Design review of a minibinder against 5-formyltetrahydrofolate cyclo-ligase

The target, 5-formyltetrahydrofolate cyclo-ligase from Alkalicoccobacillus: MKEAKRLIRANVLDKLINISKEEHHRLSMQIAAVLFEQPYWKDAQTIALTVSRFPEVDTTLLINKAWEEGKTVVLPRITKETRAMHFYEVHDSSQLEESVFSLMEPIPSTTIQRAAEEIHTMIVPGMAFTREGSRLGLGGGYYDRYLPHFSGETVALLFSCQLVAEIPMEDHDRAVDHIVSPGGIIR

The starting binder, 69 residues long: MTQEEKRKLFRELLEEAFGPEKAALFEIMKPNDNWDLDDAAYLIIGAMDLQDDEEAFEKVKEILKKVLQ

In silico complex, binder last:
């Protein structure tokens, strides 16, 4: 089980890290264009996103679009000691700080935490997904622990190499509701 | 160094740092001069189930620097 998941992550990582920066940007723009037409984007008042890092689908366009539309954007911050993740309102980039892993996270003293019930739609990161909505995370388990407590819409954004046939699943894993690719809606 | 020499060195240094089981995950991976070290290291430690491990992150960056010199 763990070995199979590690092999899938390593194989997908190899394909992802070798996407050129230009192609990565182009495909991210195609994904955004599809996403912005969906009801779970259009109707969301409060949307949870991530601050992506290459080679994840670029979320900068999504964050900026959400702000332009007057949506409340919430972004995650982790607490390594408790393995907890919480979402905080971010209204501009000055409210973000860099972690030891070079990830951008909300500054707690300048942001307001939002509970899971207050979030309409969540963009859920992952290394790989199946057409049935199974998700293989990045290895930290943060979304796996958060998602059972989340009742809103879940959306995965992926490049084609992240779509795999099967992922070993645990009994309590939650499938994502929607999957968006550069070529359109997969789920 | 050739791409094959980089692959072999990367594999050897990963094995030295993390043991053969974790290193075997990257047997065919060919480090690329165009990679950002932070991006690559973060993904590599994630694939090893070490995503929260600051020492592993810095170790992989150190390894990549040696391989990509």
């Amino acid at each position: 089980m763990k070995e199979a998941k590690r092999l899938i992550r390593a194989n997908v990582l190899d394909k992802l890290i070798n996407i050129s920066k230009e192609e990565h940007h182009r495909l991210s723009m195609q994904i955004a264009a599809v996403l912005f037409e969906q009801p779970y984007w259009k109707d969301a008042q409060t949307i949870a996103l991530t601050v992506s890092r290459f080679p994840e689908v670029d979320t900068t366009l999504l964050i900026n679009k959400a702000w332009e539309e007057g949506k409340t954007v919430v972004l995650p911050r982790i607490t390594k000691e408790t393995r907890a993740m919480h979402f905080y309102e971010v209204h501009d980039s000055s409210q973000l700080e860099e972690s030891v892993f070079s990830l951008m996270e909300p500054i707690p003293s300048t942001t307001i935490q939002r509970a899971a019930e207050e979030i309409h739609t969540m963009i859920v990161p992952g290394m790989a997904f199946t057409r049935e909505g199974s998700r293989l995370g990045l290895g930290g388990g943060y979304y796996d622990r958060y998602l059972p407590h989340f009742s809103g819409e879940t959306v995965a954004l992926l490049f084609s190499c992240q779509l795999v046939a099967e992922i070993p699943m645990e009994d309590h894993d939650r499938a994502v509701d929607h999957i968006v690719s550069p070529g359109g809606i997969i789920r | 160094m050739t791409q094959e020499e980089k692959r072999k060195l990367f594999r050897e240094l990963l094995e030295e740092a993390f043991g053969p089981e974790k290193a075997a995950l990257f047997e065919i991976m060919k480090p690329n001069d165009n990679w950002d070290l932070d991006d690559a290291a973060y993904l590599i430690i994630g694939a090893m189930d070490l995503q929260d491990d600051e020492e592993a992150f810095e170790k992989v960056k150190e390894i990549l620097k040696k391989v990509l010199q």

The site on the target combines a helical face carrying Arg6, Arg9, Leu13 and Ile17 with loops around Arg53, Phe101 and Leu138, mixing positive charges with hydrophobic patches. Every structure and outcome here is a computational prediction, not a measurement. Each mutant makes one swap in the parent, the best binder up to that point.

The first mutant, p.Met29Phe, changes a loop methionine lying against target Leu13 and Asp14. It comes out behind in the prediction. The ring keeps Leu13 but trades Asp14 for target Ala10, and may fit this surface less well than a flexible chain.

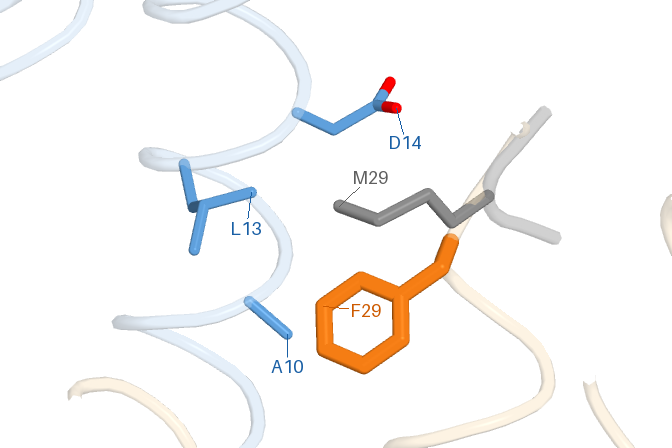
The p.Met29Phe swap, with the old side chain gray, the new one orange, and target Ala10, Leu13 and Asp14 blue. These views use one predicted model apiece and draw its polar contacts as dashes; the text counts only contacts that most of the models share.

In p.Asp33Glu, the swap lengthens a loop aspartate that has no consistent target contact. Predicted binding is essentially unchanged. Glutamate finds no partner either, which probably explains the tie, and the parent is retained.

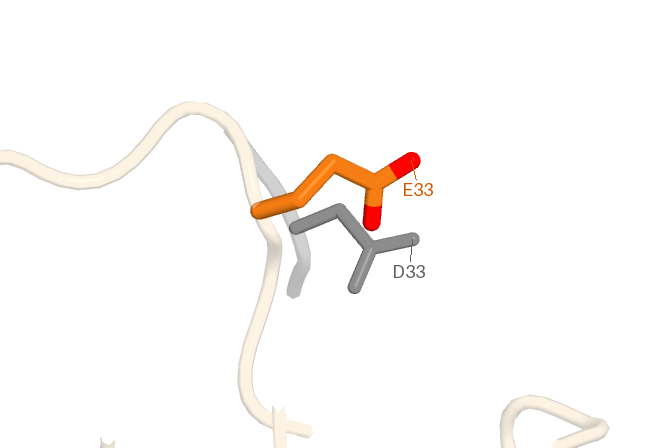
The p.Asp33Glu swap, with no target residue close enough to draw.

With p.Lys22Asp, the charge is reversed at a second-helix lysine near target Arg6. The mutant comes out about level in the prediction and is not kept. Aspartate turns a like-charge pairing into a salt bridge with Arg6, so the contacts do not explain the lack of gain.

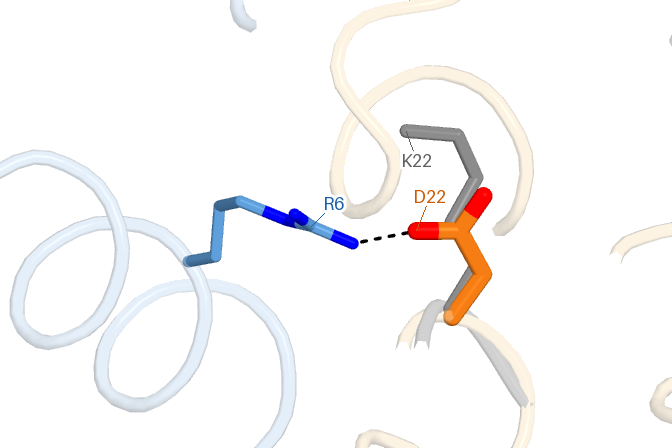
The p.Lys22Asp swap beside target Arg6.

On the binder's third helix, p.Tyr42Arg replaces a ring resting against target Arg53, Phe101 and Leu103. This is predicted to diminish binding. Arginine loses Phe101 and puts a positive charge beside Arg53, both plausible costs. Hydrogen bonds from binder Asp38 to target Arg53 and from binder Gln51 to target Gly140 also disappear.

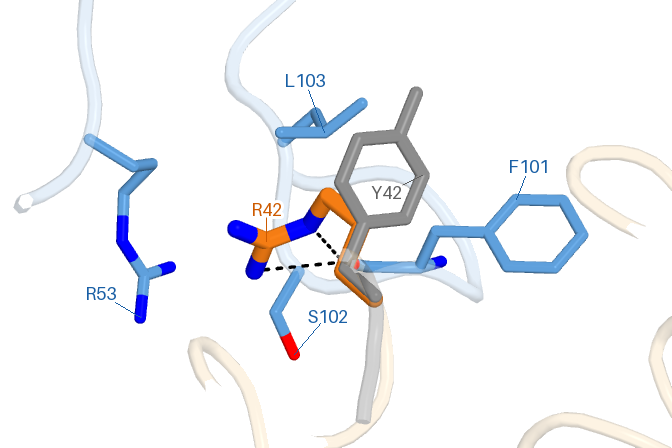
The p.Tyr42Arg swap with target Arg53, Phe101, Ser102 and Leu103.

The swap p.Gln51Met alters a loop glutamine that leans on target Leu138 and Gly140 and hydrogen-bonds to the latter's backbone. The prediction puts it far behind. The mutant cannot be placed reliably on the target, perhaps because methionine lacks the amide that makes this bond.

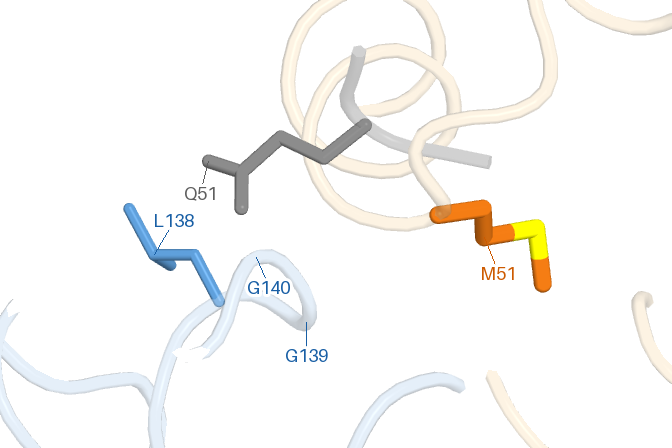
The p.Gln51Met mutant laid onto the parent's pose, with target Leu138, Gly139 and Gly140.

Binder Asp53, a loop residue that only grazes target Phe101, turns hydrophobic in p.Asp53Ile. Binding is predicted to diminish. Isoleucine does settle against Phe101, but the binder shifts, separating its Leu25 from target Leu7 and its Met29 from target Asp14. New contacts made by binder Ile28 and Asn32 apparently do not compensate.

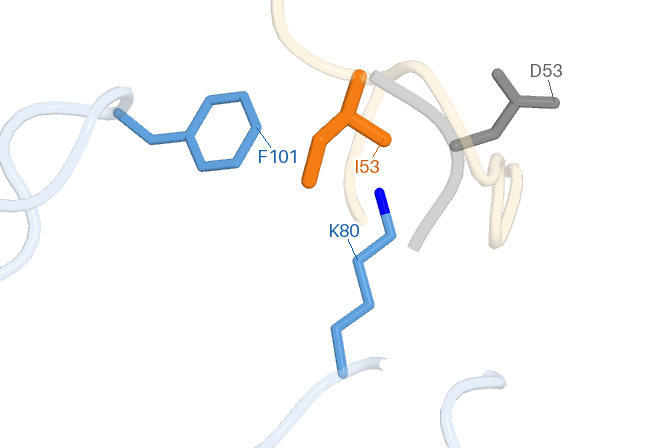
The p.Asp53Ile swap with target Lys80 and Phe101.

Next, p.Leu43Tyr enlarges a third-helix leucine touching target Leu13 and Pro55. It comes out ahead in the prediction and becomes the parent. Tyrosine preserves those contacts, reaches target Arg53, Glu56, Met127 and Leu138, and hydrogen-bonds to Glu56. The ring likely fills space that leucine leaves open, while giving its hydroxyl a polar partner.

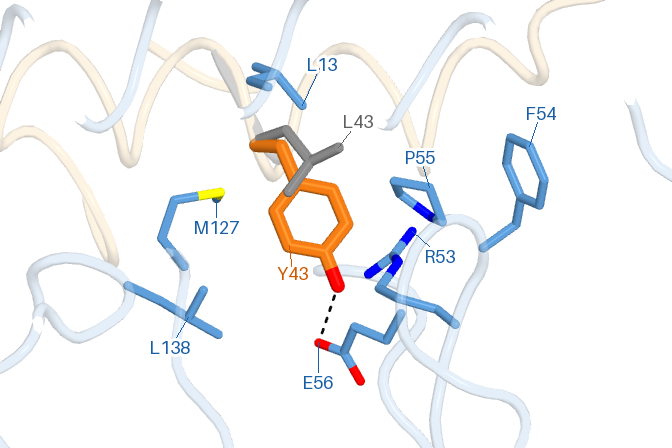
The p.Leu43Tyr swap among target Leu13, Arg53, Pro55, Glu56, Met127 and Leu138.

The mutant p.Asp49Glu extends a loop aspartate salt-bridged to target Arg6 and Arg9. Predicted binding holds about steady, and the swap is left out. Glutamate adds a bridge to target Lys2, possibly offset by binder Gln51 losing touch with target Gly139.

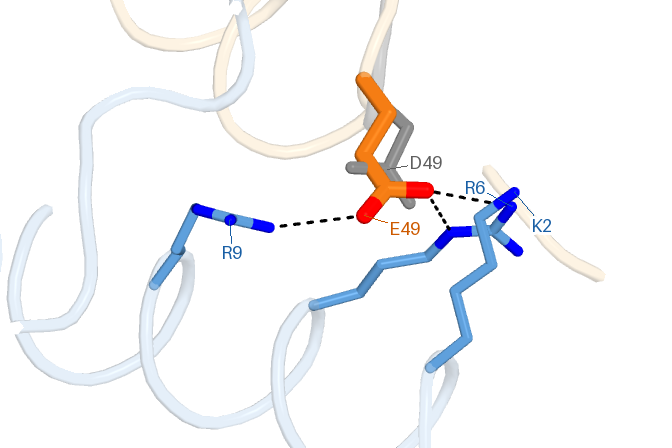
The p.Asp49Glu swap with target Lys2, Arg6 and Arg9.

In p.Asp38Phe, a ring replaces a third-helix aspartate that hydrogen-bonds to target Ser102 and shares a backbone hydrogen bond with target Arg53. The swap is predicted to diminish binding greatly. No dependable binding arrangement emerges, suggesting that this polar spot cannot accommodate a bulky hydrophobic group.

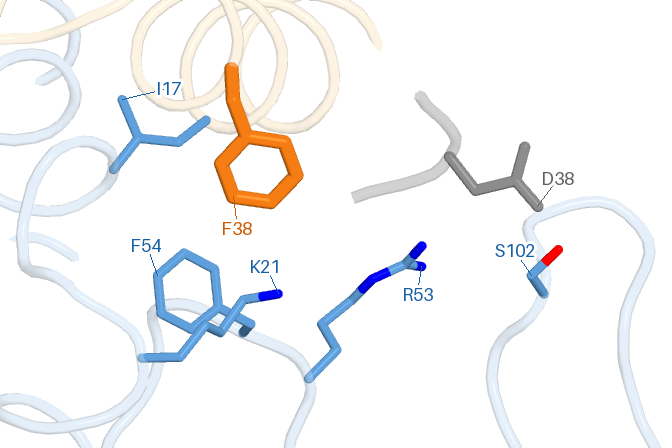
The p.Asp38Phe mutant laid onto the parent's pose, near target Arg53, Phe54 and Ser102.

Applied to the Tyr43 parent, p.Lys22Asp again removes the lysine near target Arg6. Here it is predicted to boost binding and is carried forward. Exchanging repulsion for a salt bridge to Arg6 is the likely benefit, although the same bridge forms in the earlier tie, and the contacts do not show why the background matters.

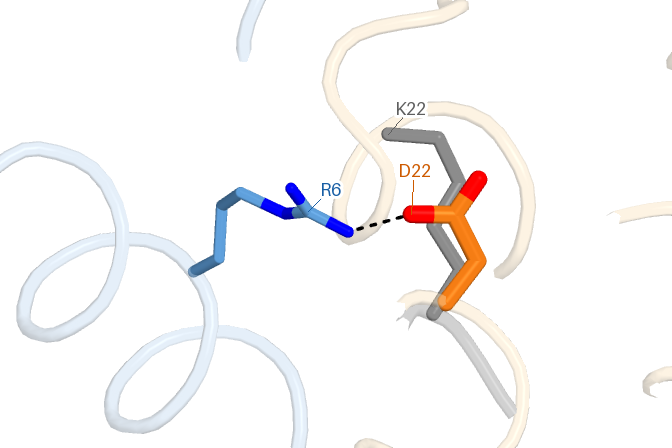
The p.Lys22Asp swap and target Arg6.

The swap p.Gly46Glu adds a side chain where the binder's third helix just brushes target Arg9, Leu138 and Gly139. It falls far behind in the prediction. Glutamate makes only glancing contact, while binder Gln51 loses its hold on target Leu138 and Gly140, and binder Phe26 leaves target Ala10. There may be too little room here.

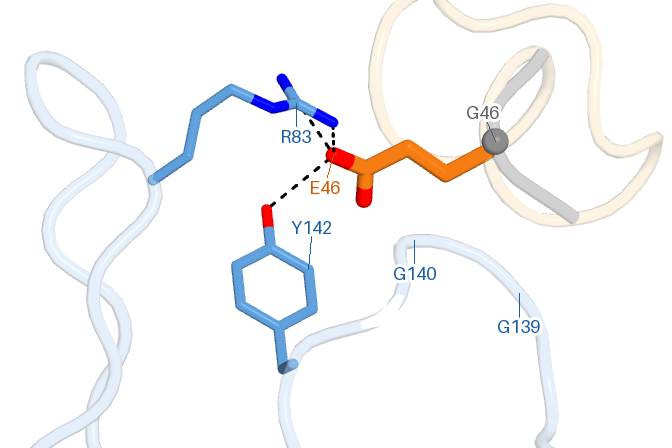
An overlay for p.Gly46Glu, with target Arg83, Gly139, Gly140 and Tyr142.

With p.Met29Asn, a short polar residue replaces the methionine on target Leu13 and Asp14. Predicted binding diminishes sharply. Asparagine hydrogen-bonds to Asp14 but gives up Leu13, and binder Asp49 loses its bridge to target Arg6. Together with the phenylalanine result, this suggests that both hydrophobicity and flexible reach matter.

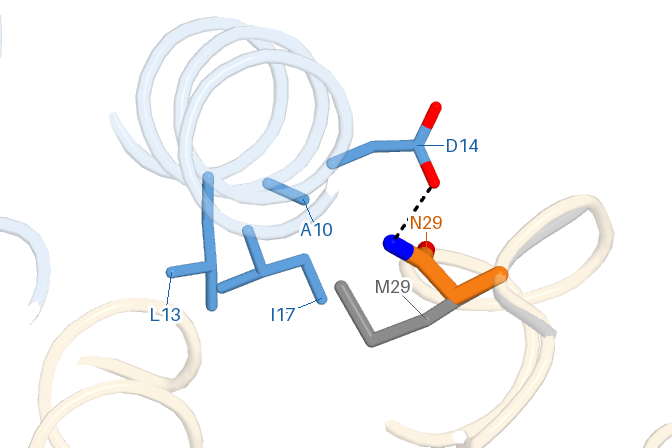
The p.Met29Asn swap with target Ala10, Leu13, Asp14 and Ile17.

The mutant p.Asp53Val revisits the loop aspartate at the edge of target Phe101. It comes out far behind in the prediction. Valine contacts Phe101, but binder Asp49 parts from target Arg6. As with isoleucine, a branched hydrophobic residue seems to gain local packing at the expense of contacts elsewhere.

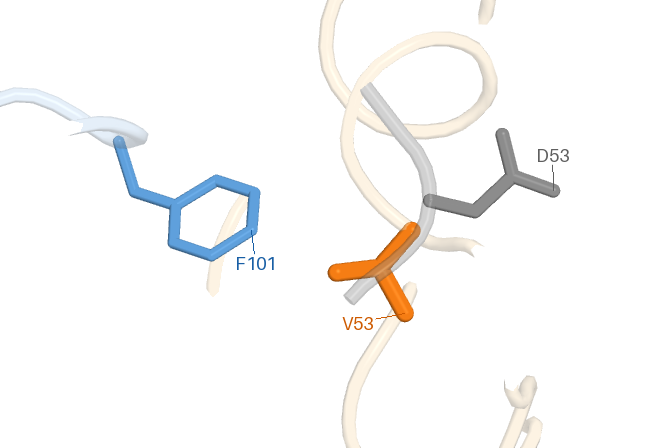
The p.Asp53Val swap beside target Phe101.

In p.Trp35Phe, a smaller ring replaces the loop tryptophan lying on target Ile17. A large drop in binding is predicted. The binder docks differently, with phenylalanine against target Val100, so the larger ring may help fix its placement.

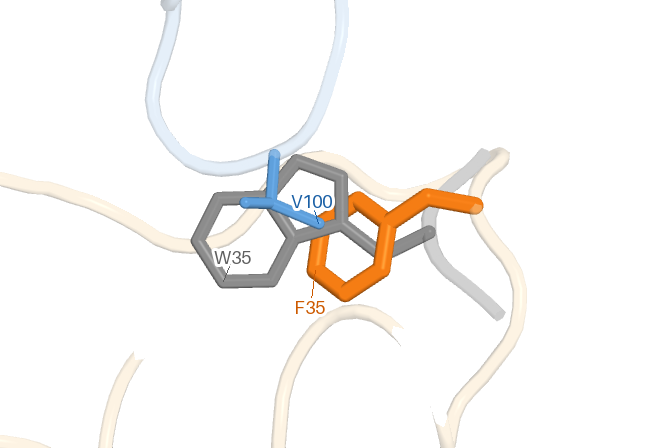
An overlay for p.Trp35Phe, with target Val100.

Next, p.Tyr42Glu puts an acid in place of the ring touching target Arg53, Phe101 and Leu103. The prediction leaves it far behind the parent. The binder sits differently, and glutamate has no lasting contact. Since either charge does worse than tyrosine, aromatic packing is probably what counts.

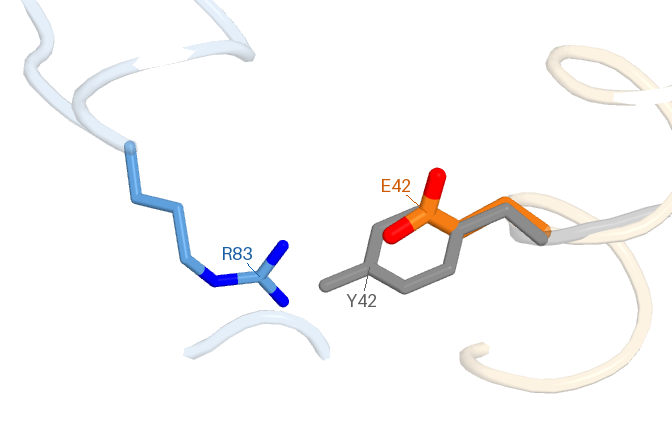
An overlay for p.Tyr42Glu, with target Arg83.

The swap p.Ala47Gly removes a third-helix methyl group nestled against target Arg9 and Ala10. This is predicted to diminish binding substantially. Glycine merely skims target Arg6 and Leu138, and binder Asp49 and Asp52 lose packing against target Arg6 and Tyr142, respectively. Lost packing and a less stable helix may outweigh the contacts gained elsewhere.

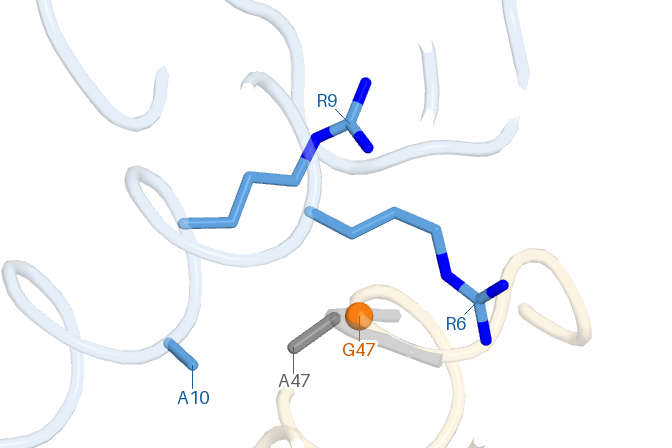
The p.Ala47Gly swap with target Arg6, Arg9 and Ala10.

On the binder's fourth helix, p.Glu54Tyr replaces a glutamate that bridges to target Lys80 and lies against target Val100 and Phe101. The mutant lands far behind in the prediction. It adopts another pose in which tyrosine has no stable partner, suggesting that the salt bridge helps orient the binder.

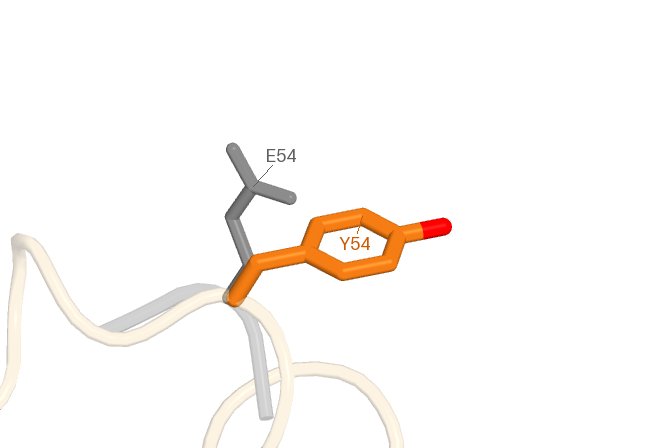
An overlay for p.Glu54Tyr, with no target residue close enough to draw.

With p.Gly46Asp, a short acid replaces the glycine lightly touching target Arg9, Leu138 and Gly139. Binding is predicted to diminish greatly. Aspartate bridges to target Arg83 and meets target Gly140, but in a different docking arrangement. As with glutamate, the original fit probably lacks space for an acidic side chain.

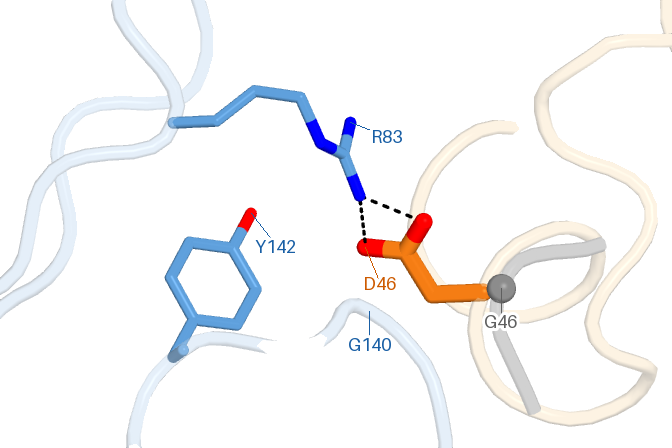
An overlay for p.Gly46Asp, with target Arg83, Gly140 and Tyr142.

The best design overall carries p.Leu43Tyr and p.Lys22Asp. It comes out far ahead of the starting binder in the prediction, with a confidently modelled interface.

Its sequence: MTQEEKRKLFRELLEEAFGPEDAALFEIMKPNDNWDLDDAAYYIIGAMDLQDDEEAFEKVKEILKKVLQ

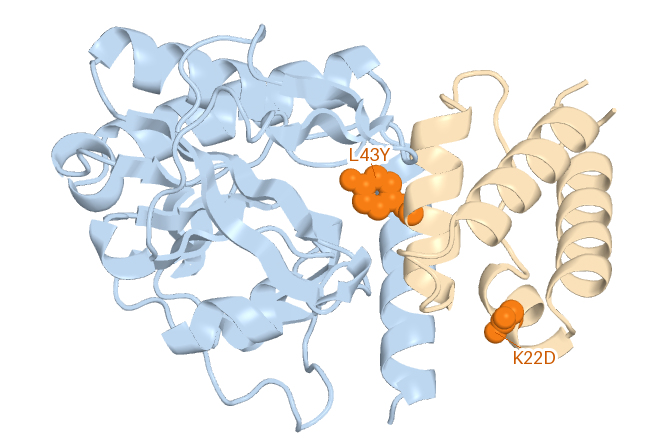
The final complex, with the target pale blue, the binder pale orange, and the side chains from p.Lys22Asp and p.Leu43Tyr as orange spheres.

Against this target, the predictions favor an interface centered on the binder's third helix. Its Tyr42 covers target Arg53, Phe101 and Leu103, its Tyr43 combines packing with a hydrogen bond to target Glu56, and its Asp38 supplies a small polar partner for target Ser102. Binder positions 46 and 47 do best as glycine and alanine among the residues tried. In the binder's loops, the predictions prefer flexible Met29 on target Leu13, large Trp35 on target Ile17, and the Gln51 amide at the backbone of target Gly140.

Around this core, the predictions favor acids facing the target's basic residues: binder Asp22 toward Arg6, at least alongside binder Tyr43, either acid at position 49 toward Arg6 and Arg9, and binder Glu54 toward Lys80. They argue against giving the binder a charge at 42, an acid at 46, a ring at 38 or 54, or a branched hydrophobic residue at 53. A new local contact tends not to help predicted binding when it unsettles the rest of the interface.